# Fitting a helical minibinder to a glutathione-dependent peroxiredoxin

How can a helix cover exposed hydrophobic side chains while satisfying the charges and backbone groups between them? That was the problem posed by this largely loop-built site on the glutathione-dependent peroxiredoxin from Candidatus Pelagibacter sp.

Target sequence: MRIKEGEKIPNSKVFVLSKEGPEEVSLGDFIGEDKVILFGLPGAFTPTCSVKHLPSFVNSMDKVKKKGITKVICISINDPYVMDAWGKSYNALGKITMVGDSRGEFTKSIGAEIDLKFAKGLGIRSGRYTMLIDGGVLKKVVEEVGKCETTTAENFLDQI

Starting 64-residue binder: SREEILAEIAEVEARIAGLEAEAQRILDDNPGGYSDRVLYALKEVSDKDNDAQEYLDELRAMLQ

Computed backbone of the complex, before any changes:
Amino acid sequence: MRIKEGEKIPNSKVFVLSKEGPEEVSLGDFIGEDKVILFGLPGAFTPTCSVKHLPSFVNSMDKVKKKGITKVICISINDPYVMDAWGKSYNALGKITMVGDSRGEFTKSIGAEIDLKFAKGLGIRSGRYTMLIDGGVLKKVVEEVGKCETTTAENFLDQI
Amino acid sequence: SREEILAEIAEVEARIAGLEAEAQRILDDNPGGYSDRVLYALKEVSDKDNDAQEYLDELRAMLQ
Repeated sequence: MRIKEGEKIPNSKVFVLSKEGPEEVSLGDFIGEDKVILFGLPGAFTPTCSVKHLPSFVNSMDKVKKKGITKVICISINDPYVMDAWGKSYNALGKITMVGDSRGEFTKSIGAEIDLKFAKGLGIRSGRYTMLIDGGVLKKVVEEVGKCETTTAENFLDQI
Repeated sequence: SREEILAEIAEVEARIAGLEAEAQRILDDNPGGYSDRVLYALKEVSDKDNDAQEYLDELRAMLQ
């Protein structure tokens, strides 16, 4: 990952599903001055994301609120329809904002892209990370390679 | 020399074929889907293949 703690989060264009269909959102503007956890992962419905990363945050919302965090954002290189459906399936809607980085703009801008061309049906995807953002500034980031342990909510919340 | 460049191209093509075979072995050994261990093993092969493909393009351009 290229982005460093202390840098501003890029104001990349990302996508959410609203009642009126897909909606383009400038991520920096959406975050604004809020204290936010943003976590990125290789894809909606993929095994580790669905067994560990997303559920850890869904199940930790009380602890998240106690840390003064006002928004939790899940982001992946998927379209907003897929992200919304995945959030529904895992009881994340209303707790976690499910964001599609459909064109990979945010993921590339922070240097979190990974090439999964040999994983059939995948391509350029996001690596696994969890971030604390306060007022649009990256305060803490944890990345993982090959597992999901330090990026889970329970472990990340113990470090902030 | 052209002959040396052609020999290097053949060696890089063999390396690419070996990387593709390695990716297929990882897939065959893990039919249950893409755990993070499997995804990152495939990502490592992808990175090596991308480097080899770029080098191959450079070698082929030297023959122009």

All structures and outcomes here were model predictions, so experiments might show different effects on binding.

The binder's second helix supplied most of the contacts, helped by the first helix and the connecting loop. Each candidate was made from the best design so far, the incumbent, and compared with it.

## D36N

Binder D36, in the second helix, formed a salt bridge with target R128, touched T48 and G146, and hydrogen-bonded to T48 through its backbone. With D36N, the modelled interaction got much weaker. Asparagine hydrogen-bonded to target R128 and the G146 backbone, but the salt bridge and the backbone bond to T48 were gone. A neutral amide was probably a poor substitute for a carboxylate beside arginine.

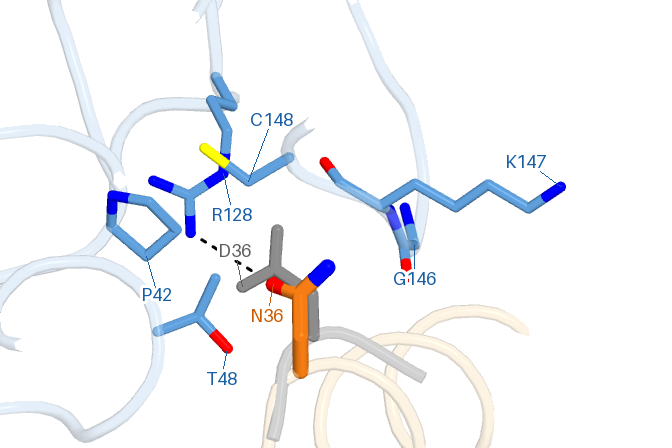
D36N near target T48, R128 and G146, with the old side chain gray, the new one orange and target residues blue. Dashes in these pictures mark polar contacts in a single prediction; the description keeps to bonds found in a majority of the models.

## E20R + L39A

In the binder's first helix, E20 rested against target F118, while L39 in the second packed against P42 and L116. The calculation strongly disfavored the pair. Arginine brought a positive charge close to target K117, alanine only grazed L116, and binder D36 lost its backbone bond to T48. Repulsion and lost packing were both plausible causes, which this candidate could not separate.

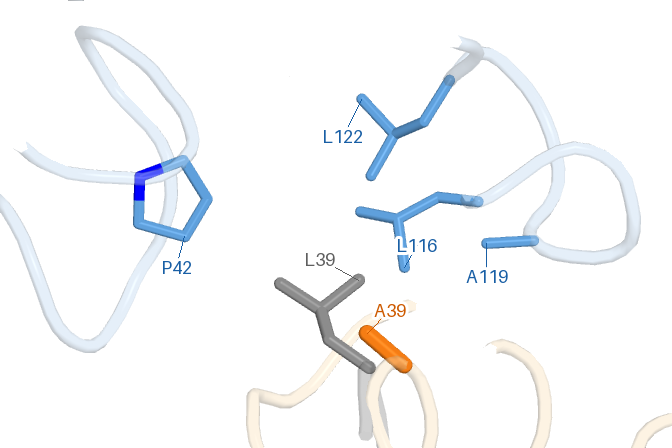
L39A with target P42, L116, A119 and L122.

## Y34L

The binder's loop residue Y34 lay against target A119 and L122 and hydrogen-bonded to the K120 backbone. Y34L came out behind in the prediction. Leucine kept only the A119 contact, suggesting that tyrosine's reach and hydrogen bonding were both useful here.

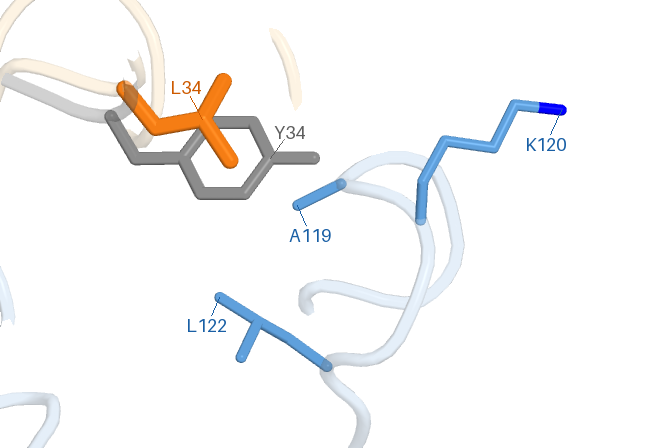
Y34L beside target A119, K120 and L122.

## S46A

Binder S46, in the second helix, touched target D115 and K117 and hydrogen-bonded to the D115 backbone. S46A was more likely to bind, by the model, and became the incumbent. Alanine gave up the hydrogen bond but kept both neighbors and added target F118. A small, helix-friendly nonpolar residue may have suited this spot better than a hydroxyl that had to shed water.

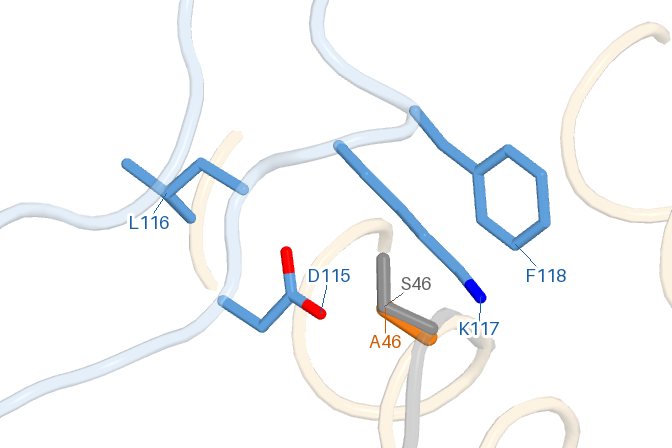
S46A against target D115, K117 and F118.

## L39Q

L39Q put a polar amide where the binder's leucine met target P42 and L116. The candidate fell far behind in the prediction. Glutamine only brushed target L116 and L122, and binder D36 again lost its backbone bond to T48. The patch apparently needed a well-fitting hydrophobic group.

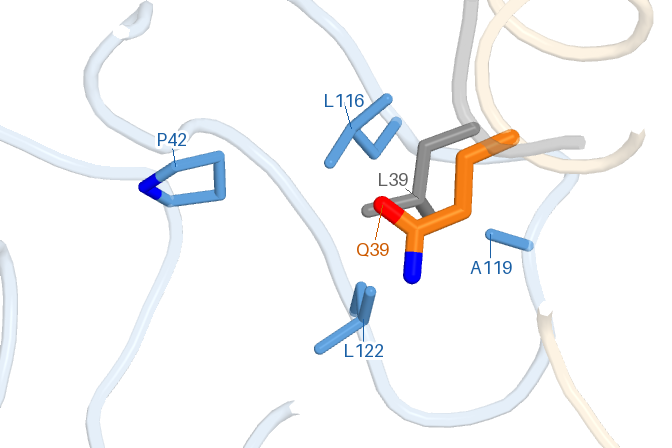
L39Q among target P42, L116, A119 and L122.

## L27I

Binder L27, in the first helix, leaned on target K120. Changing it to isoleucine left the modelled interaction about the same, and the incumbent stayed. The K120 contact persisted, so the branching pattern seemed unimportant.

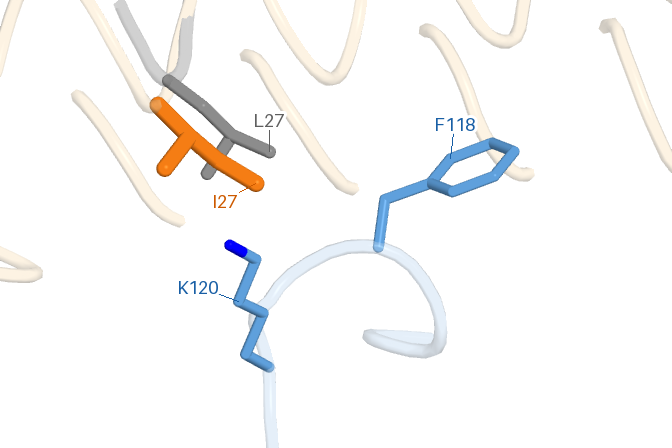
L27I near target F118 and K120.

## K43M

Binder K43, in the second helix, packed against target I114 and L116. The uncharged replacement K43M was much less likely to bind, by the model. Methionine touched target P42 and L116 in a shifted pose, with binder D36 losing its hydrogen bonds to T48 and L27 leaving K120. The new hydrophobic contact may have come at the expense of the wider fit.

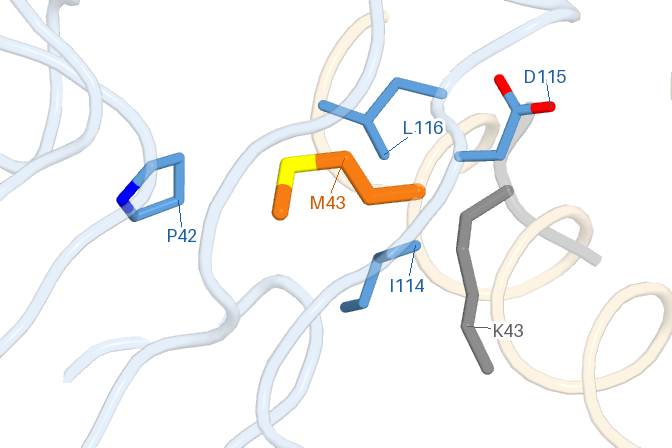
K43M with target P42, I114 and L116.

## K43A

K43A cut away most of the binder side chain that lay on target I114 and L116. The calculation showed no clear preference, so lysine stayed. Alanine made only glancing contact with target D115 and L116. Neither lysine's charge nor its packing seemed essential, which pointed to methionine having disturbed the interface.

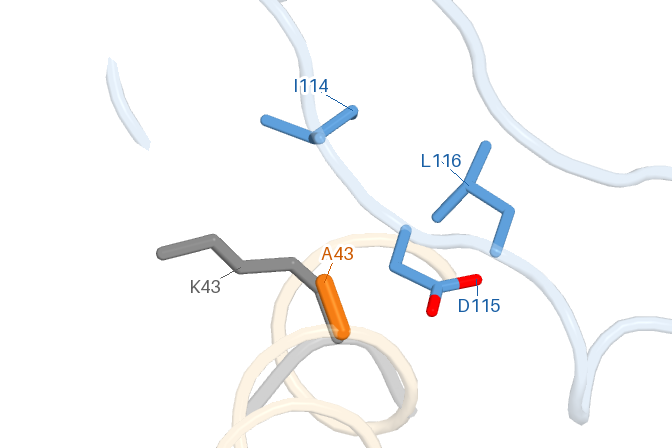
K43A beside target I114, D115 and L116.

## Y40W

In the incumbent, Y40 of the second helix contacted target V145 and G146. With Y40W the modelled interaction got stronger, and the replacement was carried forward. Tryptophan kept those contacts and also reached target P42, I114 and G127. Its broader ring probably covered more of the nonpolar surface and the backbone left exposed by the glycines.

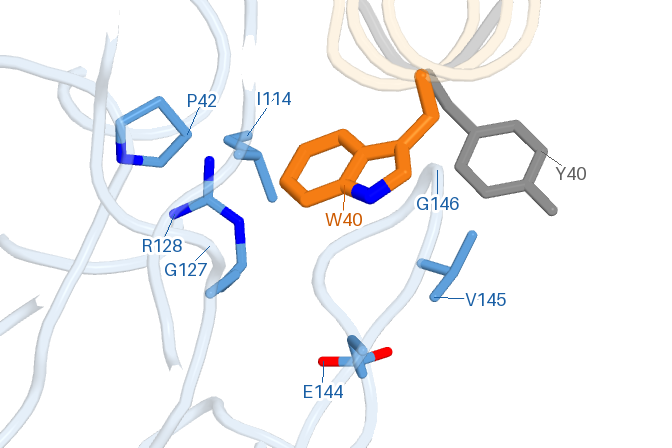
Y40W among target P42, I114, G127, V145 and G146.

## V12T

Binder V12, in the first helix, had no consistent contact with the target. V12T came out about level in the prediction and was not kept. Threonine also stayed clear of the interface, which likely explained the indifference.

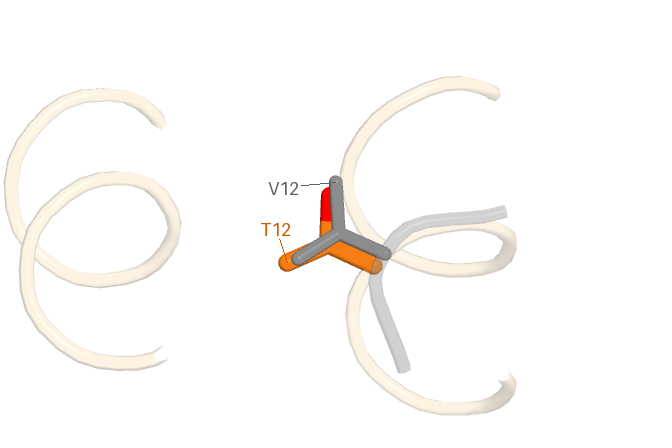
V12T, with no target residue close enough to draw.

## K48P

K48P placed proline in the binder's second helix, at a position with no lasting target contact. Predicted binding hardly changed, and the incumbent remained. Proline made no steady contact either, though binder A46 lost touch with target D115. Since proline usually disrupts helices, this result gave little assurance about folding stability.

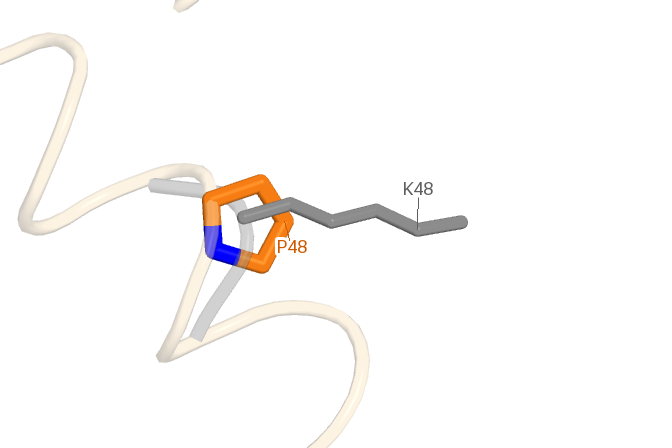
K48P, with no target residue within drawing range.

## K43P + A46V

These replacements changed binder K43, on target I114 and L116, and binder A46, on D115, K117 and F118. The calculation disfavored them heavily. No reliable pose emerged, so new contacts could not be assigned. Proline might have bent the helix or valine crowded the target loop, but neither was tested alone.

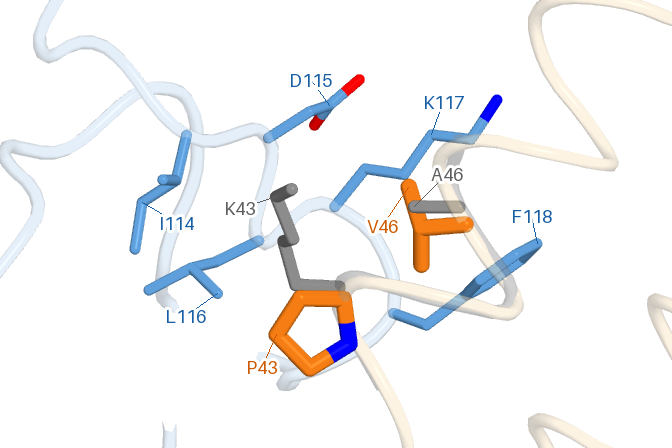
K43P + A46V laid onto the earlier design's pose, near target I114 through F118.

## L42Q + K43E

In the second helix, binder L42 packed against target F118 and A119, and K43 against I114 and L116. With L42Q + K43E, the modelled interaction weakened sharply. Glutamine kept both contacts and glutamate only L116, while the pose moved and binder D36 lost its T48 contacts and R128 salt bridge. Added polarity on a hydrophobic surface may have unseated the helix, though either replacement could have been responsible.

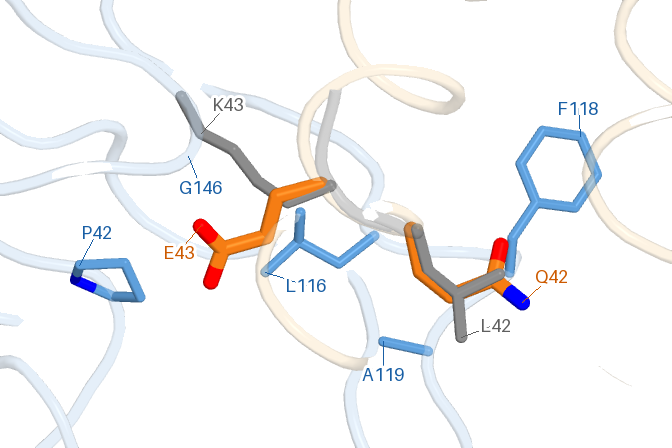
L42Q + K43E near target P42, L116, F118 and A119, with the old binder laid onto the new pose.

## Q24E + L42M

Binder Q24, in the first helix, only skimmed target K120, while L42 sat against F118 and A119. This pair was neither favored nor disfavored by the calculation and was set aside. Glutamate formed a salt bridge with target K120, and methionine preserved leucine's contacts. An exposed ion pair competes with water, which may be why no net benefit appeared.

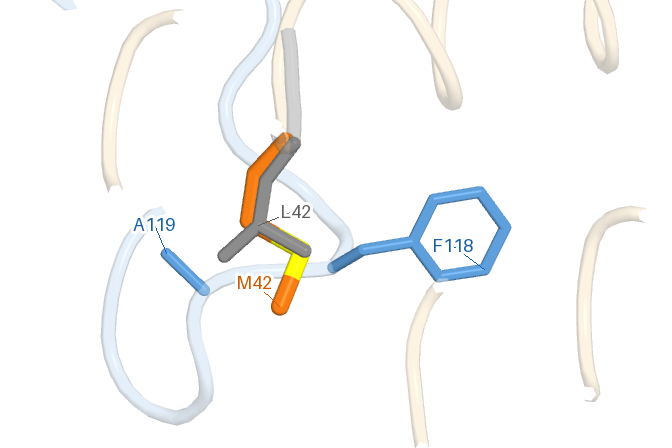
L42M against target F118 and A119.

## L39A

Here L39A alone trimmed the binder leucine that covered target P42 and L116. It was far less likely to bind, by the model. Alanine scarcely reached target L116, binder Y34 traded its A119 and K120 interactions for contacts with T46, P47 and L122, and D36 lost its backbone bond to T48. Removing leucine was thus damaging even without E20R, perhaps because it also held neighboring contacts in place.

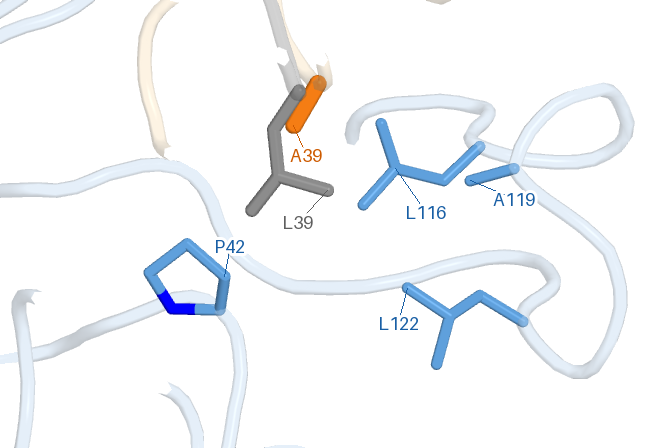
L39A facing target P42, L116, A119 and L122.

## L27N + D49S

Binder L27 touched target K120, while D49, in the second helix, packed against K117 and F118 and formed a salt bridge with K117. The pair came out ahead in the prediction and became the incumbent. Asparagine kept the K120 contact and added a hydrogen bond to the target's F118 backbone, while serine touched only F118. The new bond may have outweighed the lost salt bridge, but neither replacement could be credited separately.

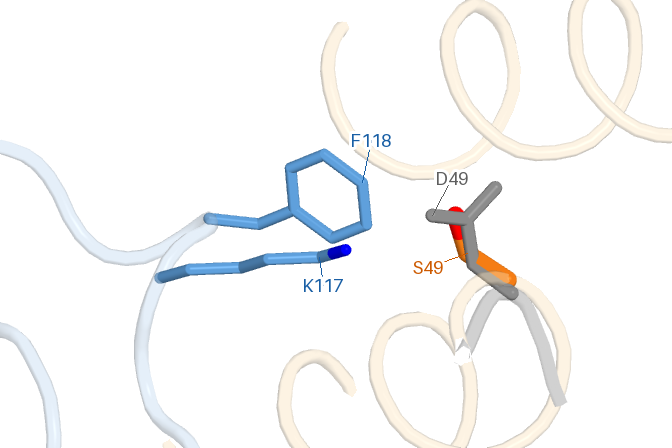
D49S beside target K117 and F118.

## Y34K + S49M

Binder Y34 packed against target A119 and K120 and bonded to the K120 backbone, while S49 touched F118. The modelled interaction became far weaker with Y34K + S49M. Lysine found no stable partner, methionine still touched target F118, and the pose shifted, with binder E20 losing F118. Losing tyrosine was a plausible cause given Y34L, although methionine could have contributed.

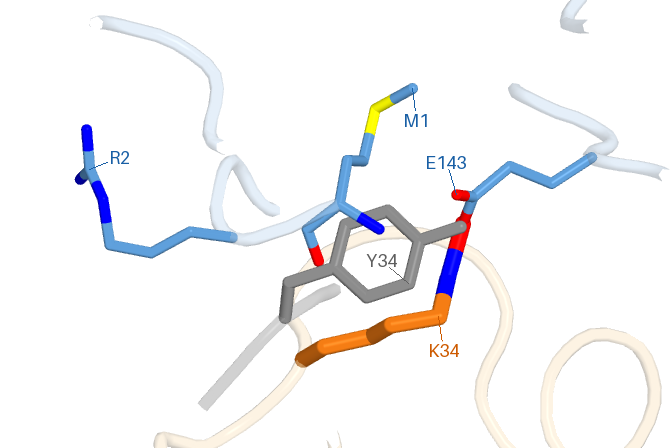
Y34K with target M1, R2 and E143, the old binder laid onto the new pose.

## K43I

K43I set a β-branched side chain where the binder's lysine met target I114 and L116. It was strongly disfavored by the calculation. Isoleucine kept both contacts, but binder L39 lost target P42 and L116, and D36 lost its backbone bond to T48. As with methionine, a bulky hydrophobic group here seemed to upset the packing farther along the helix.

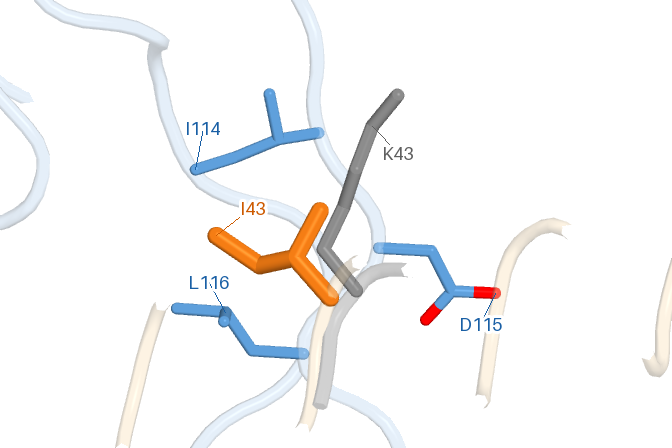
K43I against target I114, D115 and L116.

## D36E + L39V

This candidate lengthened binder D36, which engaged target T48, R128 and G146, and shortened L39, which covered P42 and L116. It finished far behind in the prediction. Glutamate kept the R128 salt bridge and a hydrogen bond to T48, but valine touched only L116, and binder W40 lost P42, I114 and G127. Preserving charge and hydrophobicity was apparently not enough when both lengths changed.

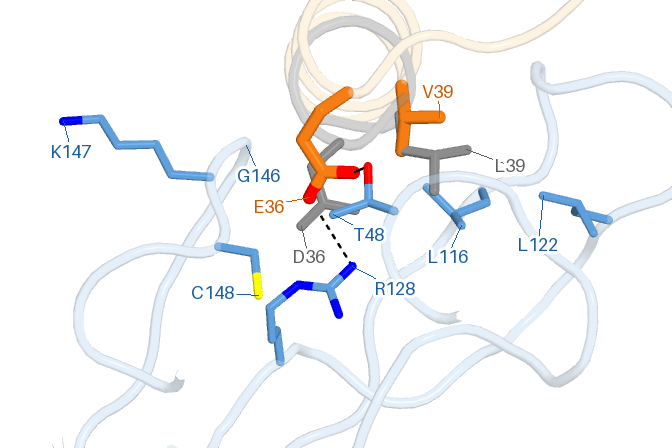
D36E + L39V near target T48, L116, R128 and G146.

## The final design: L27N + Y40W + S46A + D49S

The overall best carried these four replacements. It came out far ahead of the start in the prediction, with a confidently modelled interface.

Final sequence: SREEILAEIAEVEARIAGLEAEAQRINDDNPGGYSDRVLWALKEVADKSNDAQEYLDELRAMLQ

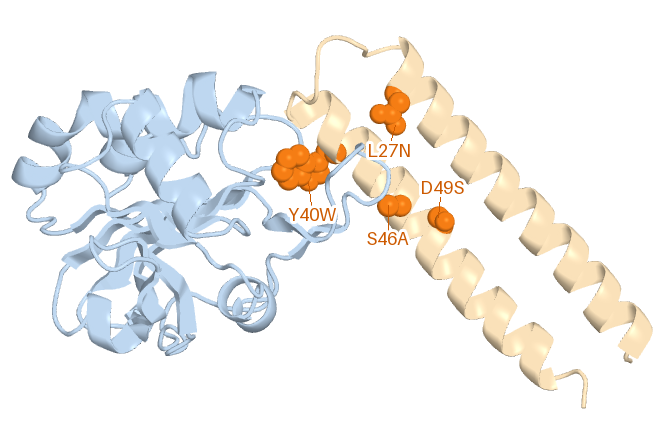
The final complex, with the target pale blue, the binder pale orange and side chains that differ from the start as orange spheres.

## What the predictions favored

The predictions favored a second helix anchored by three binder residues: aspartate at 36 against target R128 and T48, leucine at 39 on P42 and L116, and tryptophan at 40 spanning P42, I114, G127, V145 and G146. The backbone bond from binder D36 to target T48 disappeared in many disfavored candidates, making it worth watching.

Along the target loop from D115 to K120, the calculation preferred binder tyrosine at 34 and alanine at 46, with asparagine at 27 and serine at 49 supported only as a pair. Target F118 remained surrounded by binder E20, A23, L42, V45, A46 and S49, while N50 hydrogen-bonded to D115 and K117.

The changes to avoid, by the model, were neutralizing binder position 36, shrinking 39 or making it polar, removing the tyrosine at 34, and placing methionine or isoleucine at 43, where lysine or alanine sufficed.